The target is the RNA polymerase sigma-70 region 2 domain-containing protein from Fructilactobacillus.

Target sequence: MQEIENSSDAFQFMLKGDHEVVVYGVLKSLNIRPFHDNYQDLVQDGRLAFVAAYDKYPHERENQKKMLNYIYQSVRWQILDGLRQTNRISAKNAGWGG

Starting minibinder sequence: SMSKEELIKLLKEILGEVIEEAKENANTPEIFGAYLKKIFRIIDSYAFILKGQHGETDELNQQIKDVKKEFIDRLLALAQ

Nothing here rests on binding measurements; every structure and every outcome is a computed prediction.

Engineered into the starting design, the P29K replacement is predicted to tighten binding. Neither proline nor lysine at this helix 2 position keeps a lasting contact with the target, and binder Lys37 loses a backbone hydrogen bond to target Gln44, so the contacts do not explain the gain. P29K is kept, and this variant becomes the parent, the best design so far and the basis for the next step.

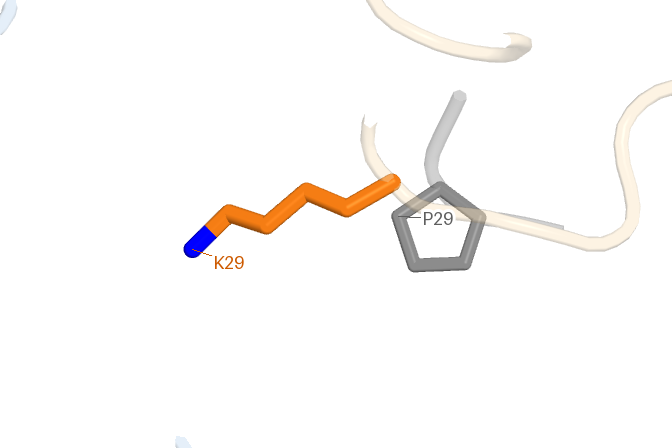
P29K has no target residue near enough to draw; close-ups show the old side chain in gray, the new one in orange and target residues in blue. Each close-up shows one of several predicted models, with close polar atoms joined by dashes; the text follows the consensus of the predictions, so the two can differ.

The expectation is that D44E greatly weakens binding. Binder Asp44, in helix 2, rests against target Gln40, hydrogen bonds to target Gln44 and forms a salt bridge with target Arg47. With glutamate, the binder cannot be placed reliably on the target. Since the charge is unchanged, the extra methylene is the likely fault. Asp44 stays.

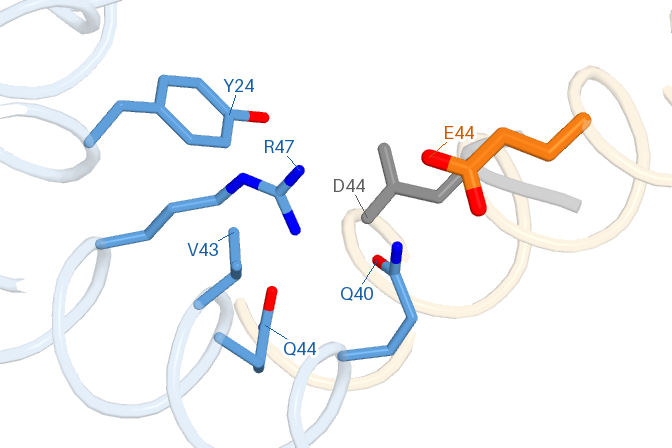
D44E is shown with target Gln40, Gln44 and Arg47.

Introducing F40D and K68T together is predicted to lower binding sharply. In the parent, Phe40 of helix 2 lies against target Phe11, Met14 and Arg47. Binder Lys68, in helix 3, contacts target Leu15 and pairs with target Glu20, although it sits near the like charge of target Arg47. The variant has no dependable bound model. Either a carboxylate on a nonpolar surface or the loss of an ion pair could be responsible, and neither replacement is kept.

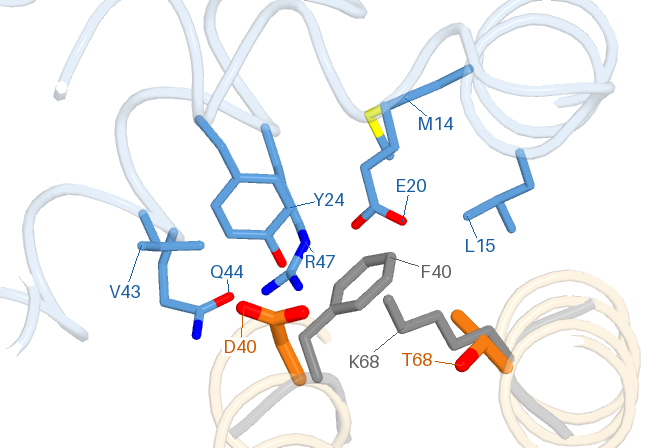
F40D and K68T are laid onto the parent's pose beside target Met14, Leu15, Glu20 and Arg47.

Built into the parent, D44Q is computed to loosen binding severely. Glutamine can hydrogen bond but cannot reproduce the aspartate's salt bridge with target Arg47, and no convincing complex emerges. Taken with D44E, this suggests that the site needs the short reach of aspartate, probably along with its charge. The parent is unchanged.

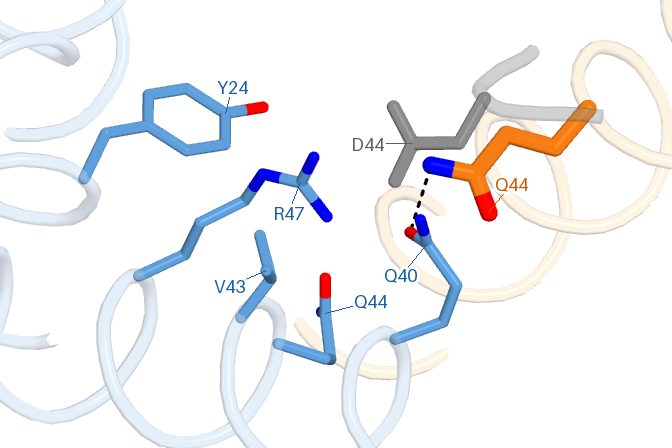
D44Q appears among target Tyr24, Gln40, Val43, Gln44 and Arg47.

The prediction is that I72F weakens binding by a wide margin. Binder Ile72, in helix 3, sits against target Phe11, whereas the phenylalanine variant has no well-defined binding mode. Both side chains are hydrophobic, so the larger, rigid ring may simply not fit. Ile72 is retained.

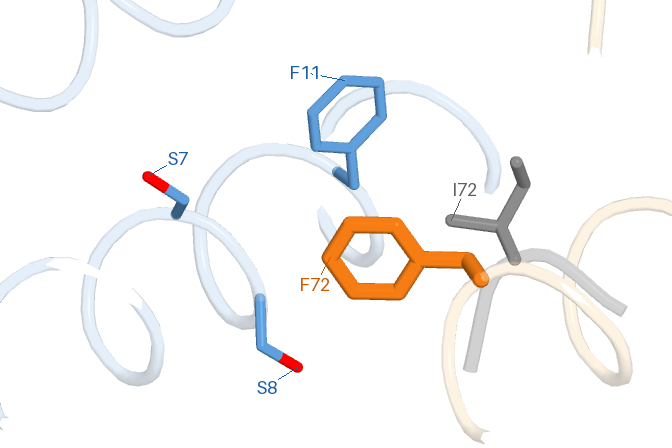
I72F is drawn with target Ser7, Ser8 and Phe11.

Introducing Q80M is expected to lower binding. Gln80, in the loop ending the binder, has no persistent target partner, and methionine only grazes target Glu5. Elsewhere, binder Lys37 gains a backbone hydrogen bond to target Gln44 but leaves target Leu48, while binder Phe40 reaches target Leu15 and binder Ile72 parts from target Phe11. These mixed changes offer no clear cause, and the replacement is dropped.

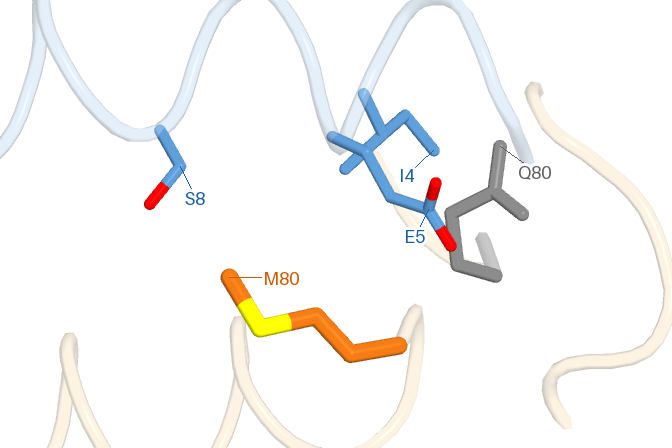
Q80M is shown near target Ile4, Glu5 and Ser8.

Placed in the parent, K37Q is predicted to loosen binding. Binder Lys37, in helix 2, lies along target Gln44 and Leu48 and forms a salt bridge with target Asp45. Glutamine makes only a backbone hydrogen bond to target Gln44. The missing charge is a plausible cost, though binder Lys65, Ile72 and Ala79 also lose contacts with target Gly17, Phe11 and Ile4, respectively. Lys37 stays.

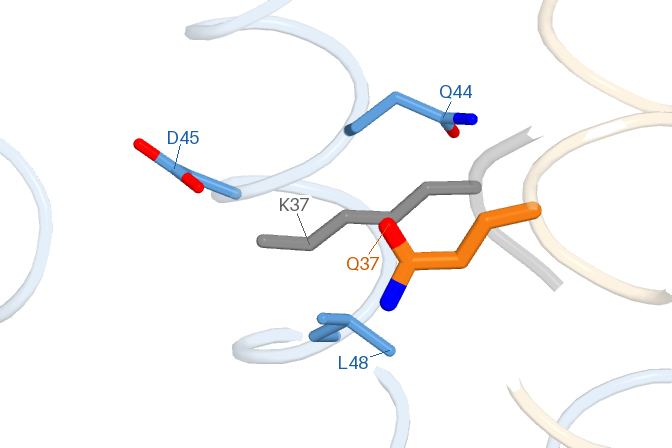
K37Q appears with target Gln44, Asp45 and Leu48.

The expectation is that K69I greatly strengthens binding. Binder Lys69, in helix 3, touches target Leu15, while isoleucine covers both Leu15 and the neighbouring Lys16. Binder Leu36 and Phe40 also gain packing against target Leu48 and Leu15, respectively, although binder Lys65 loses its hydrogen bond to the backbone of target Gly17. A branched hydrocarbon probably suits the target's leucine and the aliphatic stem of its lysine better than a flexible, charged side chain does. K69I joins P29K in the parent.

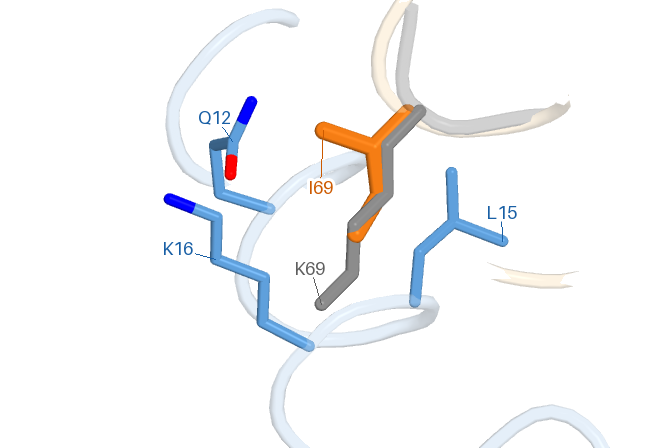
K69I is drawn beside target Gln12, Leu15 and Lys16.

Introducing K37Y is computed to lower binding. Tyrosine remains against target Gln44 and hydrogen bonds to target Asp41, but gives up the lysine's contacts with target Asp45 and Leu48. Binder Leu36 also leaves target Leu48, and target Gln44 gains packing from binder Phe40 while losing its hydrogen bond with binder Asp44. As with glutamine, a new hydrogen bond seems a poor exchange for lysine's charge and long aliphatic stem. The parent stands.

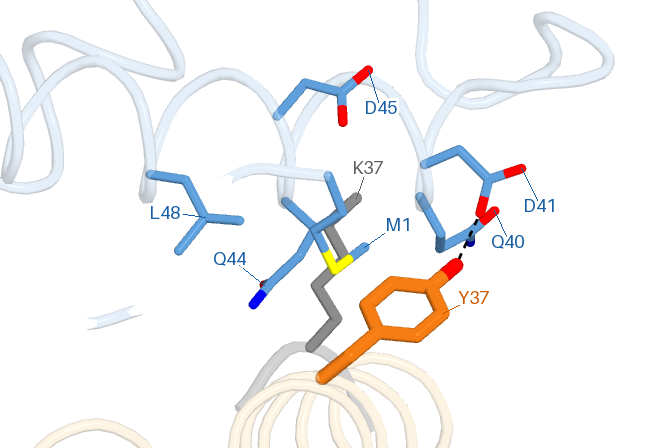
K37Y is shown with target Asp41, Gln44, Asp45 and Leu48.

Engineered into the parent together, F32L and I72F are predicted to loosen binding drastically. Binder Phe32, in helix 2, has no stable target contact in this parent, while binder Ile72 meets target Phe11 and Leu15. The variant's position on the target is uncertain. The earlier result for I72F alone makes it the likelier cause, but the effect of F32L is not isolated. Neither is carried forward.

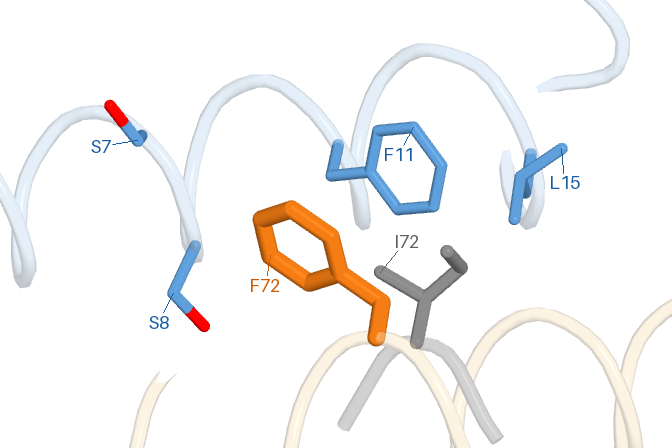
I72F appears beside target Ser7, Ser8, Phe11 and Leu15.

The prediction is that I69E weakens binding greatly. Glutamate keeps the isoleucine's contact with target Lys16 but loses target Leu15, and no salt bridge to that lysine appears. Across the interface, binder Leu36 leaves target Leu48, and binder Lys37 trades its packing with target Gln44 and its ion pair with target Asp45 for a backbone hydrogen bond to Gln44. Covering Leu15 seems to matter more than offering Lys16 an opposite charge. Ile69 is retained.

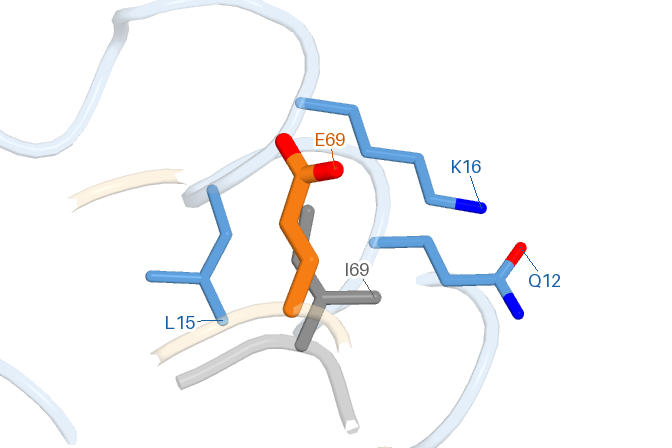
I69E is drawn with target Gln12, Leu15 and Lys16.

Introducing I69T is expected to lower binding steeply. Threonine also holds target Lys16 and loses target Leu15, this time with no contact changes elsewhere. It shares isoleucine's beta branch but is smaller and more polar, which supports the inference that binder position 69 needs enough hydrocarbon to cover Leu15. The parent is unchanged.

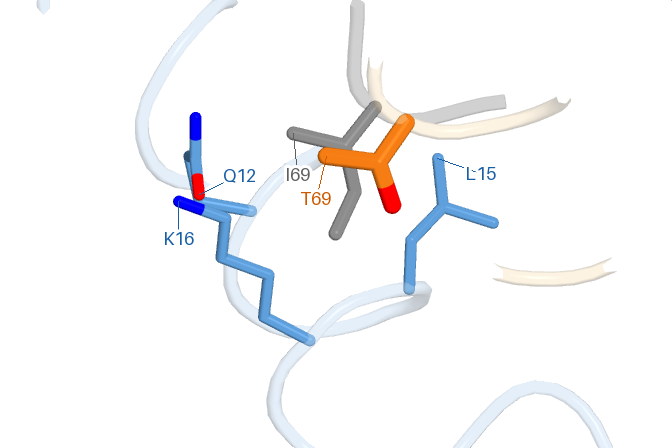
I69T is shown next to target Gln12, Leu15 and Lys16.

Built into the parent, L76W is predicted to loosen binding severely. Binder Leu76, in helix 3, nestles against target Ser8 and Phe11. Tryptophan keeps Ser8 and reaches target Ile4 and Ser7 but leaves Phe11, and binder Asp44 loses its hydrogen bond to target Gln44. The indole is probably too bulky for the leucine's place beside Phe11, and its new contacts do not appear to compensate. Leu76 stays.

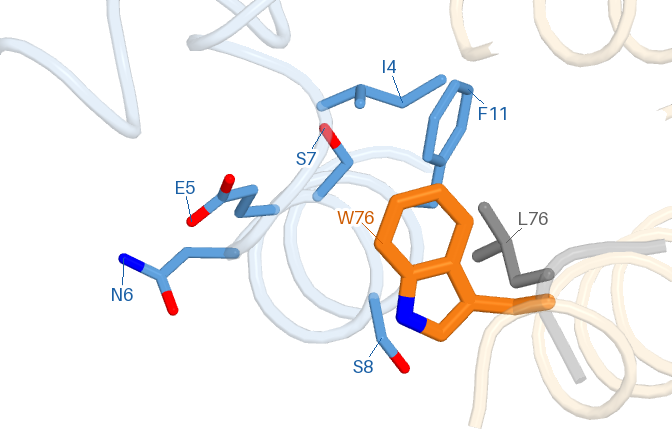
L76W appears with target Ile4, Ser7, Ser8 and Phe11.

The expectation is that R41L weakens binding. Binder Arg41, in helix 2, leans on target Gln40 and forms a salt bridge with target Asp41. Leucine preserves only the Gln40 contact, and binder Leu36 separates from target Leu48. A side chain unable to make any polar interaction is probably ill suited to this polar part of the target. The replacement is set aside.

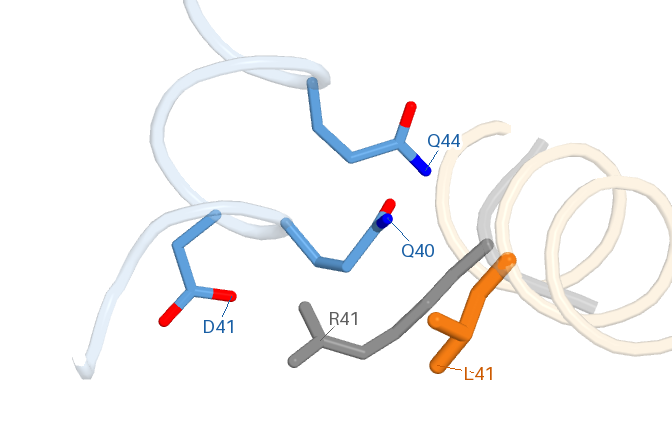
R41L is drawn beside target Gln40, Asp41 and Gln44.

Introducing K29Q and G33I together is predicted to raise binding. Both lie in binder helix 2. Gln29 brushes target Gln2, Glu3 and Ile4, where lysine has no lasting contact. Binder Gly33 only skims target Leu48, whereas Ile33 settles against target Ile4. The gain comes despite binder Leu36 leaving target Leu48 and binder Lys37 losing its salt bridge with target Asp45. New hydrophobic packing at Ile4 is a reasonable explanation, but neither replacement is tested alone. Both enter the parent, with Gln29 superseding Lys29.

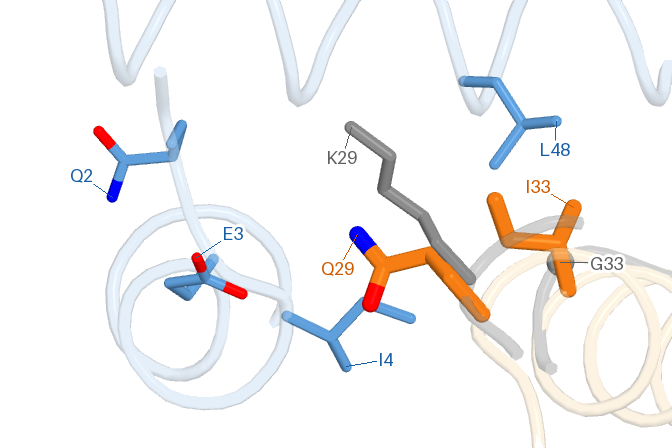
K29Q and G33I are shown with target Gln2, Glu3, Ile4 and Leu48.

Placed in this parent, R41K is computed to preserve binding at about the same level. Lysine maintains the salt bridge with target Asp41 and rests on target Gln44 instead of Gln40, while binder Lys37 regains its pairing with target Asp45. One long cationic side chain apparently substitutes for another. With no clear gain, the parent keeps Arg41.

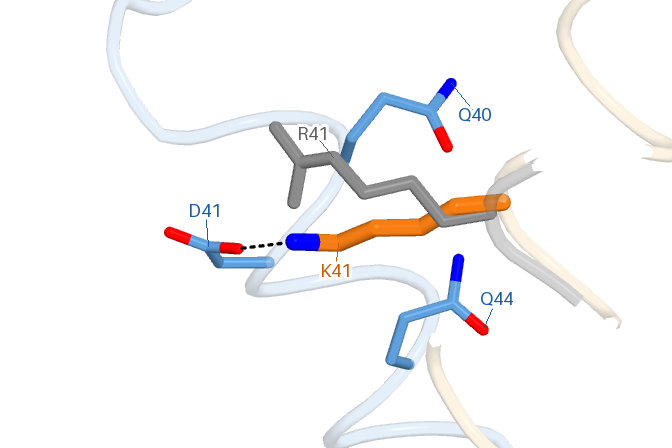
R41K appears next to target Gln40, Asp41 and Gln44.

The prediction is that R41D leaves binding roughly unchanged. Reversing the charge removes the salt bridge with target Asp41, but the binder's new aspartate hydrogen bonds to target Gln40 and Gln44. Among other adjustments, binder Asp44 shifts its hydrogen bond from target Gln44 to Gln40, and binder Lys37 leaves target Leu48 while gaining a backbone hydrogen bond to target Gln44. Read alongside leucine and lysine, this suggests that position 41 needs polar interactions more than a particular charge. Arg41 is retained.

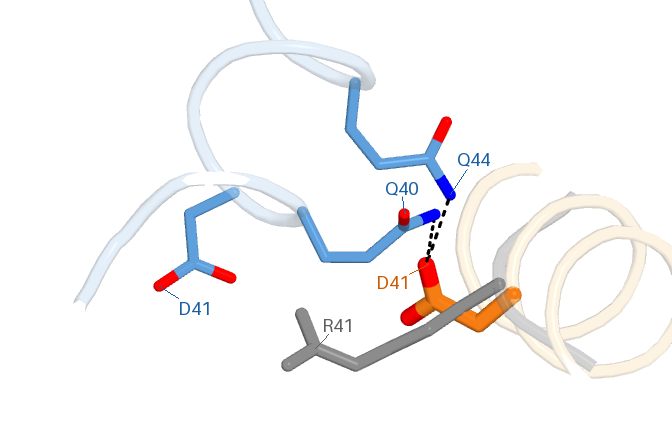
R41D is drawn with target Gln40, Asp41 and Gln44.

The best design in the series differs from the start by P29Q, G33I and K69I. It is predicted to bind far better than the starting design, and its interface is modelled with confidence.

Final sequence: SMSKEELIKLLKEILGEVIEEAKENANTQEIFIAYLKKIFRIIDSYAFILKGQHGETDELNQQIKDVKIEFIDRLLALAQ

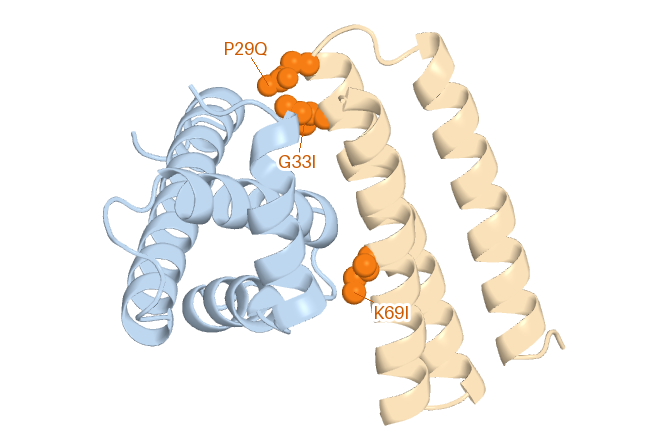
The whole final complex shows the target in pale blue, the binder in pale orange and the side chains that differ from the start as orange spheres.

The predictions favor a binder that covers target Phe11 and Leu15 with closely fitting hydrophobic side chains, supplied here by Leu36 and Phe40 of helix 2 and Ile69, Ile72 and Leu76 of helix 3. Position 69 gives the clearest evidence, with isoleucine far preferred to lysine, glutamate or threonine. Positions 72 and 76 favor their aliphatic residues over the larger aromatics tried. Binder Gln29 and Ile33, supported only as a pair, extend the interface toward target Ile4.

Around this core, the predictions favor aspartate at binder position 44, facing target Arg47, and lysine at position 37, lying along target Gln44 and Leu48. Position 41 accepts polar side chains of either charge. Binder Lys65 and Lys68 pair with target Asp18 and Glu20, respectively, and binder Asp73 hydrogen bonds to target Gln12, although no step isolates their contributions. The changes to avoid, by these predictions, are lengthening binder Asp44, exchanging Lys37 for glutamine or tyrosine, making position 41 nonpolar or position 69 polar, crowding positions 72 and 76 with rings, and replacing Phe40 and Lys68 together with short polar residues.